# Point mutations in an antibody Fv designed against acylphosphatase

The target is acylphosphatase, with the sequence: MSADLLSVDFEVFGKVQGVFFRKYTQSEAKKLGLVGWVRNTAAGTVQGRVQGPGDQVRQMQEWLKTTGSPQSRIVQAQFTNEQKVQALDFTDFQVVRT

The starting Fv, numbered sequentially along each of its VH and VL chains, is: VH: QVQLQQSGPRLVRPSQTLSLTCAISGDSVSTQGLGWSWIRQSPSRGLEWLGRTYFLGGVDNDYAVSVKSRITVNPDTSRNQFTLQLNSVTPEDTALYYCARLILDDPERNIWGQGTLVTVSS VL: QSALTQPASVSGSPGQSITISCTGTSSMVEYGDYVSWYQQHPDKAPKVLLYEVDLRLSGVSSRFSGSKSGNTASLTISGLQAEDQADYHCSSEAPYDYVVFGGGTKLTVL

Backbone model:
């Protein structure tokens, strides 16, 4: 009936900027029915937040760890602030630019 | 603010190695996850991306197929610069060479060097 | 031979609209949003106008727009102005070449 909604923060390290990582993250999140956001950092990483049904959030985490965009090379993905939420904080999954 | 300053010889003889340097100010060549590229432009072939270097705890490079057998791009963290070496040049390598920070999906952050016209001839 | 094909030249009169095409493979154009458009005036480095097919950089006039259909991306310039006279280059991502540019299009404003 009701699946737990999870919220997870992520940061991805590696060859992840300039390789369309954020666009592919948005596409994968939308395919899985997840909401949140993703941005490039000044440190050369990609970070964001993903929310949705727990099983789908876990699939997204695996994608962020092992797959990414075609030209990316993921060295590490870190996940923090993993928690149940009562409601989603976003209505879509957005790429944050600048 | 980030600036790229190019240097290197403008005349190279056929069969020699073309070497150019791009000095970075306002950023670090060793910032992980950022790519530092060389691009050239000639009347016959237009713009050509040649290759880039990423610093991922060590050097990681991508090279265009057309030059892969002859190109090396090296970062130098002690001088905060990166270099292009193109071996065994011919007159077909005559071009205007640019270094650049190219972030293809975030081009507001792109920076180009001033360009260096390199002529390959006897 | 570039894997991205552009017309060598295009011309138009002030106030008209023109379109420059950029045709590549399905992996470069149809199945991904990789196409960027650069404007280059004489003696200057190229500058990006559009990226990811239709995203405009800040400060770029809304007269510049992008689209794609199948394996062809298009740059449309409406309300042509004399200052639009320049070379225009498309680019995309390819698996083994990483970054590929089209051959370039010289736009003449008559």
């Amino acid at each position: 009936m009701s699946a737990d909604l999870l919220s997870v923060d992520f940061e991805v390290f590696g060859k992840v900027q300039g390789v369309f990582f954020r666009k592919y993250t948005q596409s994968e999140a939308k395919k899985l029915g997840l909401v949140g956001w993703v941005r490039n950092t000044a440190a050369g990483t990609v970070q964001g937040r993903v929310q949705g049904p727990g099983d789908q959030v876990r699939q997204m985490q695996e994608w962020l760890k092992t797959t990414g965009s075609p030209q990316s090379r993921i060295v590490q993905a870190q996940f923090t602030n993993e928690q149940k939420v009562q409601a989603l904080d976003f209505t879509d999954f957005q790429v944050v630019r600048t | 603010q980030v600036q790229l300053q190019q240097s290197g010889p403008r005349l190279v003889r056929p069969s020699q190695t073309l070497s150019l340097t791009c000095a970075i100010s306002g950023d670090s060549v060793s910032t992980q996850g950022l790519g530092w590229s060389w691009i050239r432009q000639s009347p016959s072939r237009g713009l050509e991306w040649l290759g880039r270097t990423y610093f991922l705890g060590g050097v990681d490079n991508d090279y265009a197929v057309s030059v892969k057998s002859r190109i090396t791009v090296n970062p130098d963290t002690s001088r905060n610069q990166f270099t292009l070496q193109l071996n065994s040049v011919t007159p077909e390598d005559t071009a205007l060479y640019y270094c650049a920070r190219l972030i293809l999906d975030d081009p507001e952050r792109n920076i180009w060097g001033q360009g260096t016209l390199v002529t390959v001839s006897s | 031979q570039s894997a991205l094909t552009q017309p060598a030249s295009v011309s138009g009169s002030p106030g008209q609209s023109i379109t420059i095409s950029c045709t590549g493979t399905s992996s470069m154009v149809e199945y991904g949003d990789y196409v960027s458009w650069y404007q280059q005036h004489p003696d200057k480095a190229p500058k990006v106008l559009l990226y990811e097919v239709d995203l405009r950089l800040s400060g770029v006039s809304s007269r510049f727009s992008g689209s794609k259909s199948g394996n062809t991306a298009s740059l449309t310039i409406s309300g042509l102005q004399a200052e639009d006279q320049a070379d225009y280059h498309c680019s995309s991502e390819a698996p083994y070449d990483y970054v590929v540019f089209g051959g370039g299009t010289k736009l003449t404003v008559l």

All structures and binding effects described here are computed predictions, and none has been measured.

1. The first step is VH T31→R, in CDR-H1, where threonine only grazes target A42 and A43. Predicted affinity falls relative to the starting design, which remains the parent, the best design so far and the basis for the next mutation. The arginine hydrogen bonds to the backbone of A42 and rests against A43, while VH L56 gains contact with target R73. These added contacts do not explain the decline, although confining a long, charged side chain may cost more than they return.

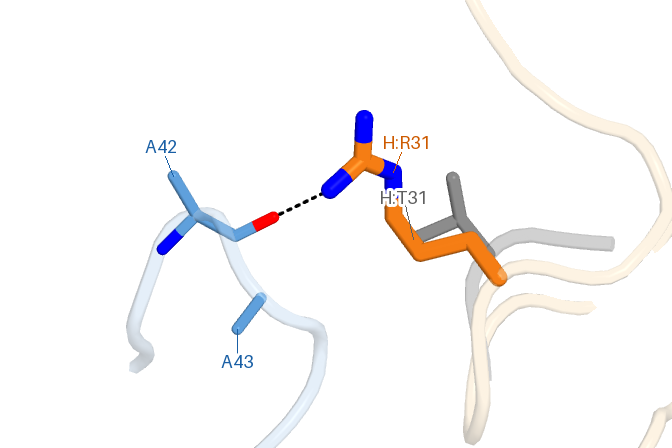
VH T31→R beside target A42 and A43, with the old side chain in gray, the new one in orange and target residues in blue. These views use one predicted model apiece and draw its polar contacts as dashes; the discussion ignores those that don't recur across predictions.

2. VH D105→W replaces a CDR-H3 aspartate that lies against target G18 and F20 and hydrogen bonds to their backbones. It also engages target R22 through a salt bridge and a hydrogen bond from its own backbone. If tested, this variant should come out far behind the parent, and it is dropped. No reliable bound arrangement emerges for it. The likely reason is that tryptophan can neither accept the loop's hydrogen bonds nor pair with the arginine.

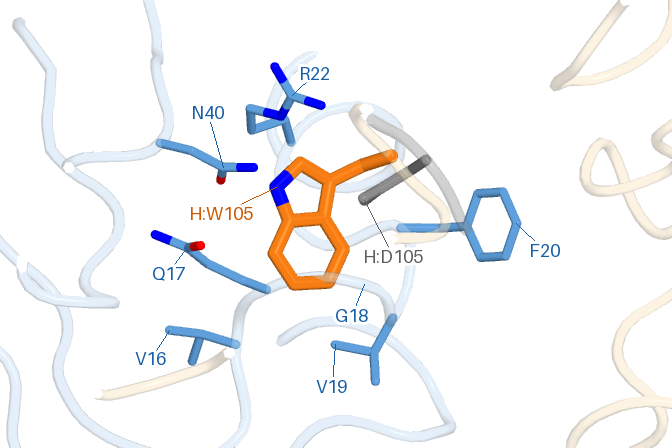
VH D105→W overlaid on the parent's pose, with target V16 to F20, R22 and N40.

3. VL A94→Q lengthens a CDR-L3 residue that makes only marginal contact with target Q71. The variant is predicted to be a poorer binder than the parent, so alanine stays. The glutamine finds no lasting partner on the target, and VL Y98 loses its packing against Q71, although VH Y54 and L56 pick up contacts with target R73. The larger side chain may unsettle CDR-L3 while contributing nothing itself.

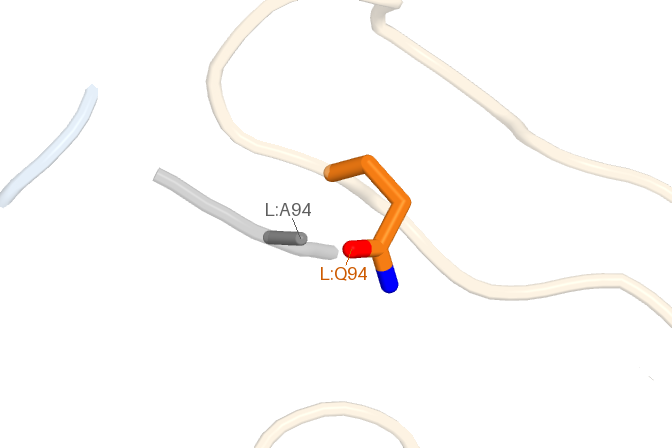
The site of VL A94→Q, with no target residue near enough to be drawn.

4. VH D105→L puts leucine in place of the aspartate that bonds to the backbone of target G18 and F20 and pairs with R22. Computed binding goes down sharply, and the parent is kept. The variant cannot be placed on the target with confidence. Leucine is branched like aspartate and much nearer to it in size than tryptophan is, which suggests that losing the carboxylate matters more than adding bulk.

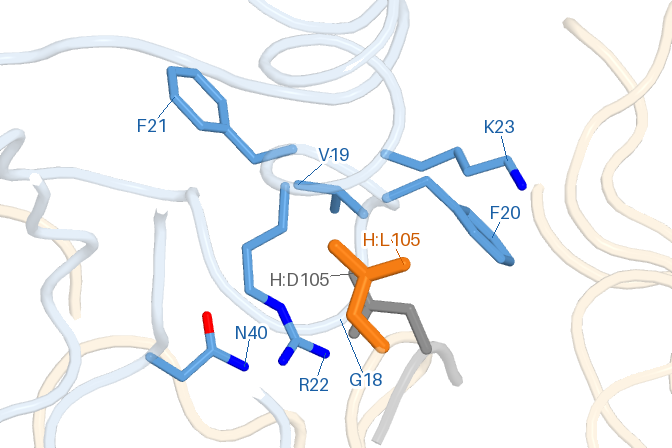
VH D105→L overlaid on the parent's pose, with target G18 to K23 and N40.

5. VL Y34→V shortens a CDR-L1 residue that sits against target F20 and Y24 and hydrogen bonds to the latter. The variant is predicted to perform better against the target, and it becomes the new parent. Valine still touches both aromatic residues, without the hydrogen bond. Elsewhere, VL E52 gains packing against target K23, while the hydrogen bonds from VH R109 to target Q17 and from the VL P95 backbone to target Q71 disappear. A compact hydrophobic group may fit this aromatic patch well enough to outweigh those losses.

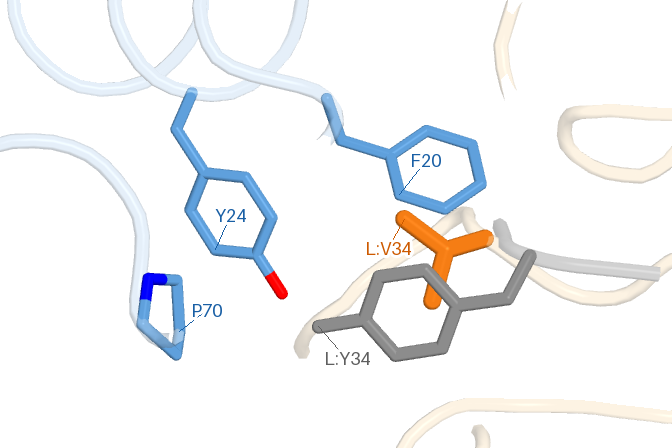
VL Y34→V with target F20, Y24 and P70.

6. VL E93→Q removes the charge from a CDR-L3 residue lying against target F20 and Q71. The mutation is expected to make the Fv bind better, and it is carried forward. Glutamine keeps that packing and adds a hydrogen bond to Q71. VH D60 gains a salt bridge with target K15, and the backbones of VH D105 and VL D97 bond to target R97 and Q71 respectively, while VL Y98 ceases to pack against Q71. A neutral amide is probably easier to bury beside F20 than a carboxylate, and it can donate hydrogen bonds as well as accept them.

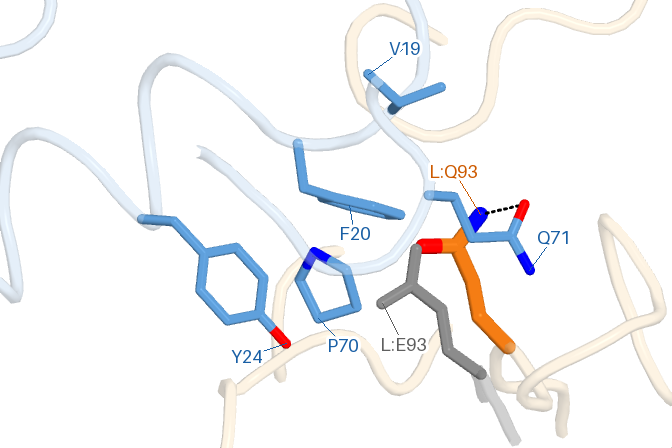
VL E93→Q with target V19, F20, Y24, P70 and Q71.

7. VH D105→W is now made in the parent carrying VL Y34→V/E93→Q, where the aspartate contacts target G18, F20 and R22 and, through its backbone, R97. Predicted affinity falls steeply relative to the parent, and the mutation is discarded. Again no dependable model of the complex results. The VL mutations apparently cannot stand in for the aspartate's hold on the target loop.

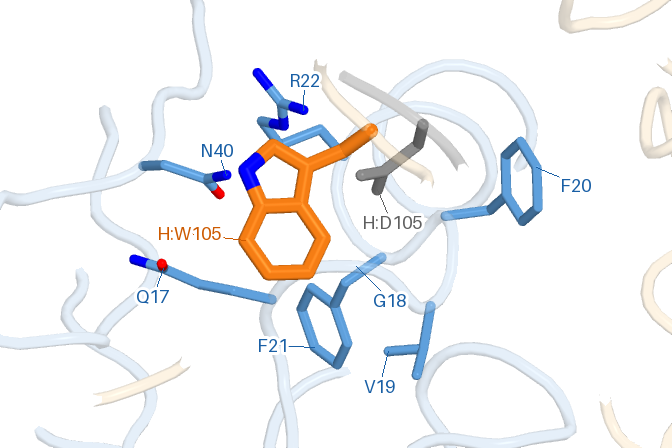
VH D105→W overlaid on the parent's pose, with target Q17 to R22 and N40.

8. VH Y54→H places a smaller, more polar ring in CDR-H2, where tyrosine leans on target K15. In a test, the variant would be expected to finish behind the parent, so tyrosine is retained. Histidine still meets K15, but the VH D105 backbone loses its bond to target R97 and VL V34 loses contact with target Y24. The local contacts offer no clear explanation, though the broader tyrosine ring may cover the aliphatic stem of the lysine more effectively.

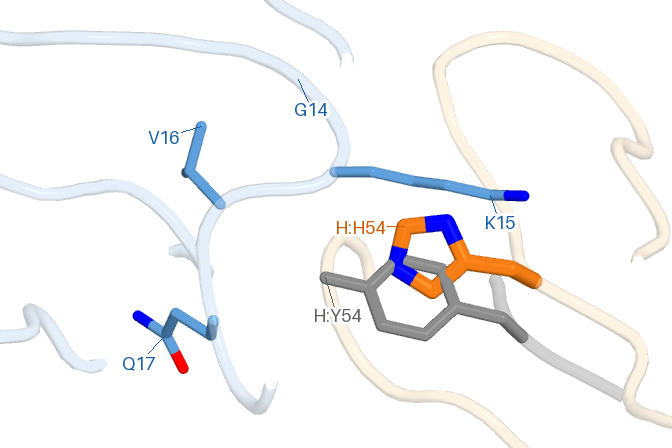
VH Y54→H with target G14, K15, V16 and Q17.

9. VL Y98→P replaces a CDR-L3 tyrosine that, in the current parent, hydrogen bonds to the backbone of target G18. The variant is modelled as a binder roughly on par with the parent and is not adopted. Proline gives up that bond and instead packs against target Q71, while VL Q93 loses its packing and VL D97 its backbone bond to Q71. New hydrogen bonds link VH Y54 to the target Q17 backbone, VL Y51 to target R97 and VL Q93 to target Y24. The gains and losses plausibly cancel.

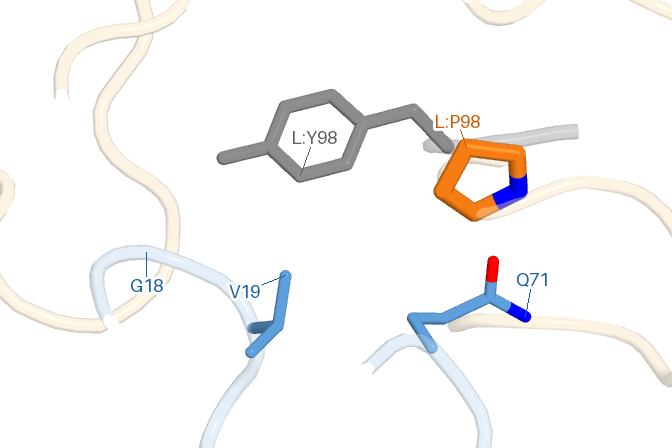
VL Y98→P with target G18, V19 and Q71.

10. VL Y98→T exchanges the same tyrosine, bonded to the target G18 backbone, for a short side chain that also bears a hydroxyl. Predicted binding goes down, and the parent stands. Threonine merely brushes target Q71, and the VL D97 backbone loses its bond to that residue, although VH Y54 gains one to the target Q17 backbone. Threonine seems too short to reach G18 and lacks the packing that may have compensated in the proline variant.

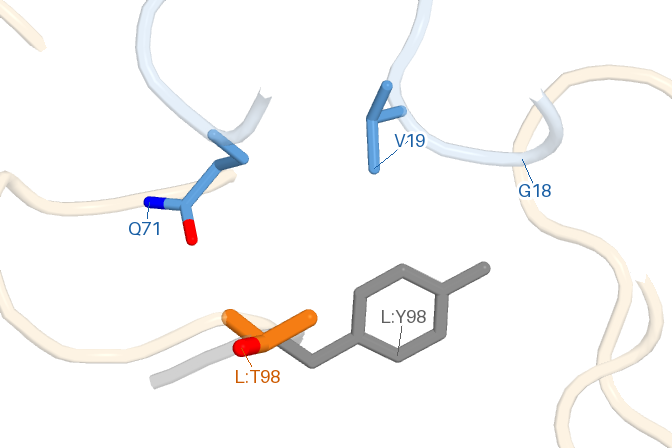
VL Y98→T with target G18, V19 and Q71.

11. VL D97→G strips the side chain from a CDR-L3 residue that bonds to target Q71 through its backbone. The variant is predicted to perform about as well as the parent, which is kept. Glycine makes the same bond, and the VL Y98 backbone also engages Q71. VL Q93 trades its packing against target F20 and Q71 for a hydrogen bond to target Y24. Because position 97 binds through its main chain, the aspartate side chain is probably dispensable.

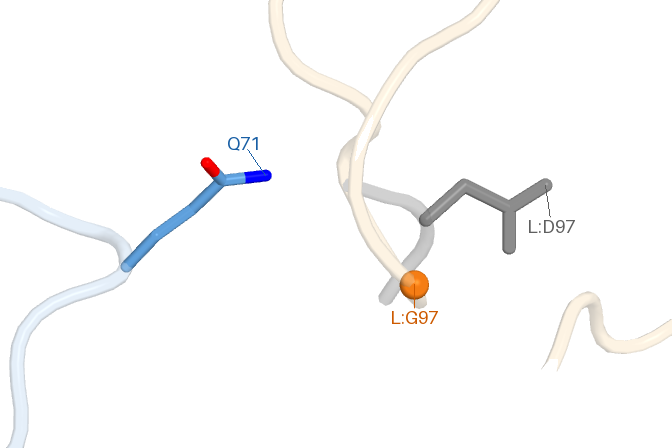
VL D97→G with target Q71.

12. VH Q32→G removes a CDR-H1 side chain at the fringe of target A43 and G44. The mutation makes little difference to computed binding and is not carried forward. Glycine remains in similarly faint contact with target A42 to G44, so the glutamine probably contributes little in this parent. The bond from the VH D105 backbone to target R97 is lost without evident cost, which suggests that its loss alone does not account for step 8.

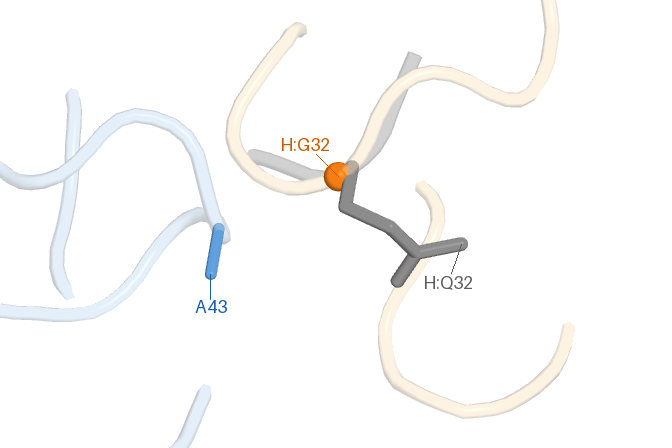
VH Q32→G with target A43.

13. VL Y98→F keeps the aromatic ring and deletes the hydroxyl that bonds to the backbone of target G18. For this variant, modelled affinity falls relative to the parent, and tyrosine stays. Phenylalanine only skims target G18, V19 and Q71, and no contacts change elsewhere. This is the cleanest indication that the hydrogen bond gives Y98 its value. It agrees with the threonine result, and with the reading that proline breaks even by forming other contacts.

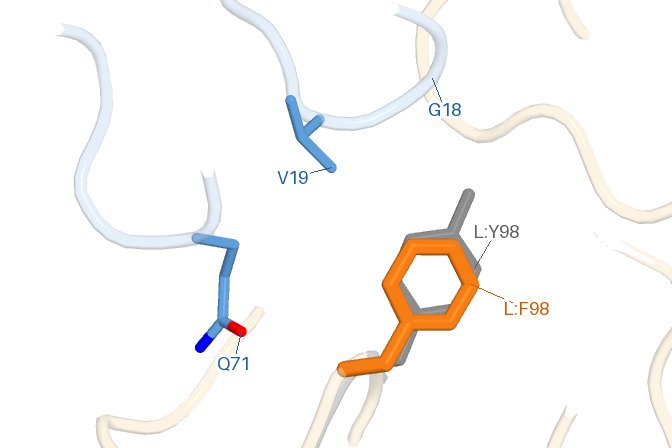
VL Y98→F with target G18, V19 and Q71.

14. VH L56→Q introduces an amide in CDR-H2, where leucine rests on target G14 and K15. If tested, the variant is expected to come out ahead of the parent, and it takes the parent's place. Glutamine contacts a neighbouring segment of the target, hydrogen bonding to the A43 backbone and lying against G44. VH Y54 gains a bond to the target Q17 backbone, while VL D33 loses its salt bridge with target K23. Small residues such as alanine and glycine leave the main chain accessible, which probably suits an amide better than a purely hydrophobic group.

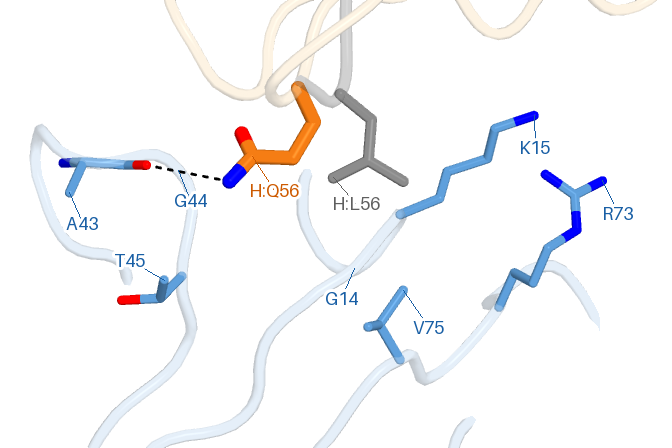
VH L56→Q with target G14, K15, A43 to T45, R73 and V75.

15. VH D105→S puts a small polar residue in place of the aspartate, which in this parent touches target G18 and F20, bonds to the F20 backbone, pairs with R22 and reaches R97 through its own backbone. The variant is predicted to be a far poorer binder than the parent and is set aside. Its placement on the target is too uncertain for contacts to be read. Serine is unlikely to crowd the site, so the simplest explanation covering serine, leucine and tryptophan is the loss of the carboxylate.

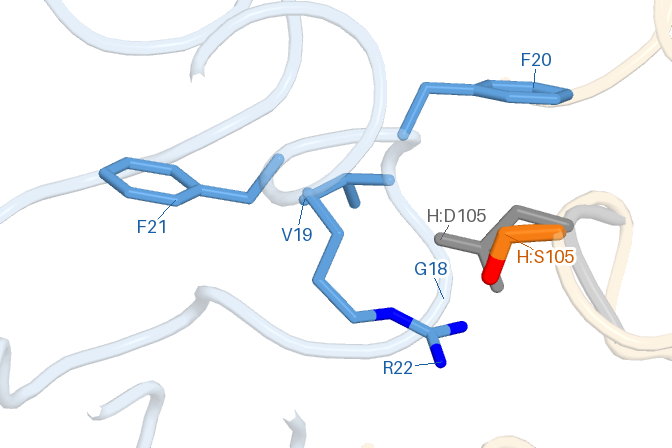
VH D105→S overlaid on the parent's pose, with target G18 to R22.

The best design of the series is the variant from step 14, which combines VH L56→Q with VL Y34→V/E93→Q. Its complex is modelled with confidence, and it is predicted to bind far better than the starting Fv.

Its sequence is: VH: QVQLQQSGPRLVRPSQTLSLTCAISGDSVSTQGLGWSWIRQSPSRGLEWLGRTYFQGGVDNDYAVSVKSRITVNPDTSRNQFTLQLNSVTPEDTALYYCARLILDDPERNIWGQGTLVTVSS VL: QSALTQPASVSGSPGQSITISCTGTSSMVEYGDVVSWYQQHPDKAPKVLLYEVDLRLSGVSSRFSGSKSGNTASLTISGLQAEDQADYHCSSQAPYDYVVFGGGTKLTVL

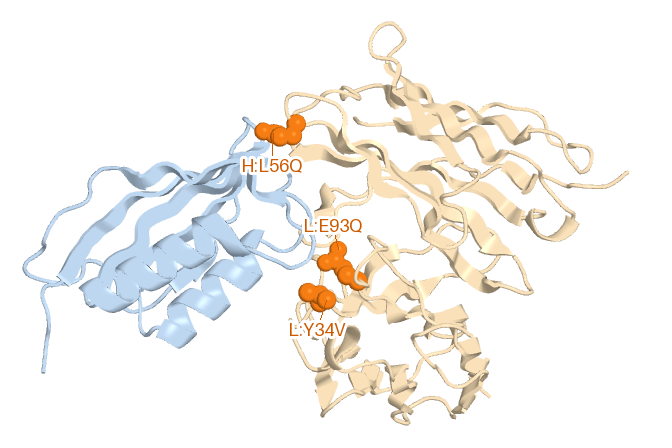
The whole final complex, with the target in pale blue, the Fv in pale orange and the side chains that differ from the start as orange spheres.

Above all, the predictions favor an aspartate at VH 105, where it meets the backbone of the target's G18 to F20 loop and the charge of R22. The neighbouring aromatic patch on the target calls for close packing: VH L104 and VL V34, E52 and Q93 gather around F20, and V34 also reaches Y24. Here a compact hydrophobic residue is preferred to tyrosine at VL 34, and a neutral amide to an acid at VL 93. The hydrogen bond from VL Q93 to target Q71 is absent from the final model, so it may not be the main source of that preference.

The predictions also favor side chains that can bond to accessible target backbone, namely glutamine at VH 56 for A43, tyrosine at VL 98 for G18, and tyrosine at VH 54, which reaches Q17 in the final model while covering K15. Acidic residues face the target's basic ones, with VH D60 pairing with K15 and R73, VH D62 with K15 and VL E52 with R97, although no step tests these positions. VH 32 and VL 97 tolerate glycine, and VL 98 tolerates proline, without predicted gain.

The changes to avoid, on these predictions, are arginine at VH 31, glutamine at VL 94, histidine at VH 54, threonine or phenylalanine at VL 98 and, most of all, removal of the carboxylate at VH 105.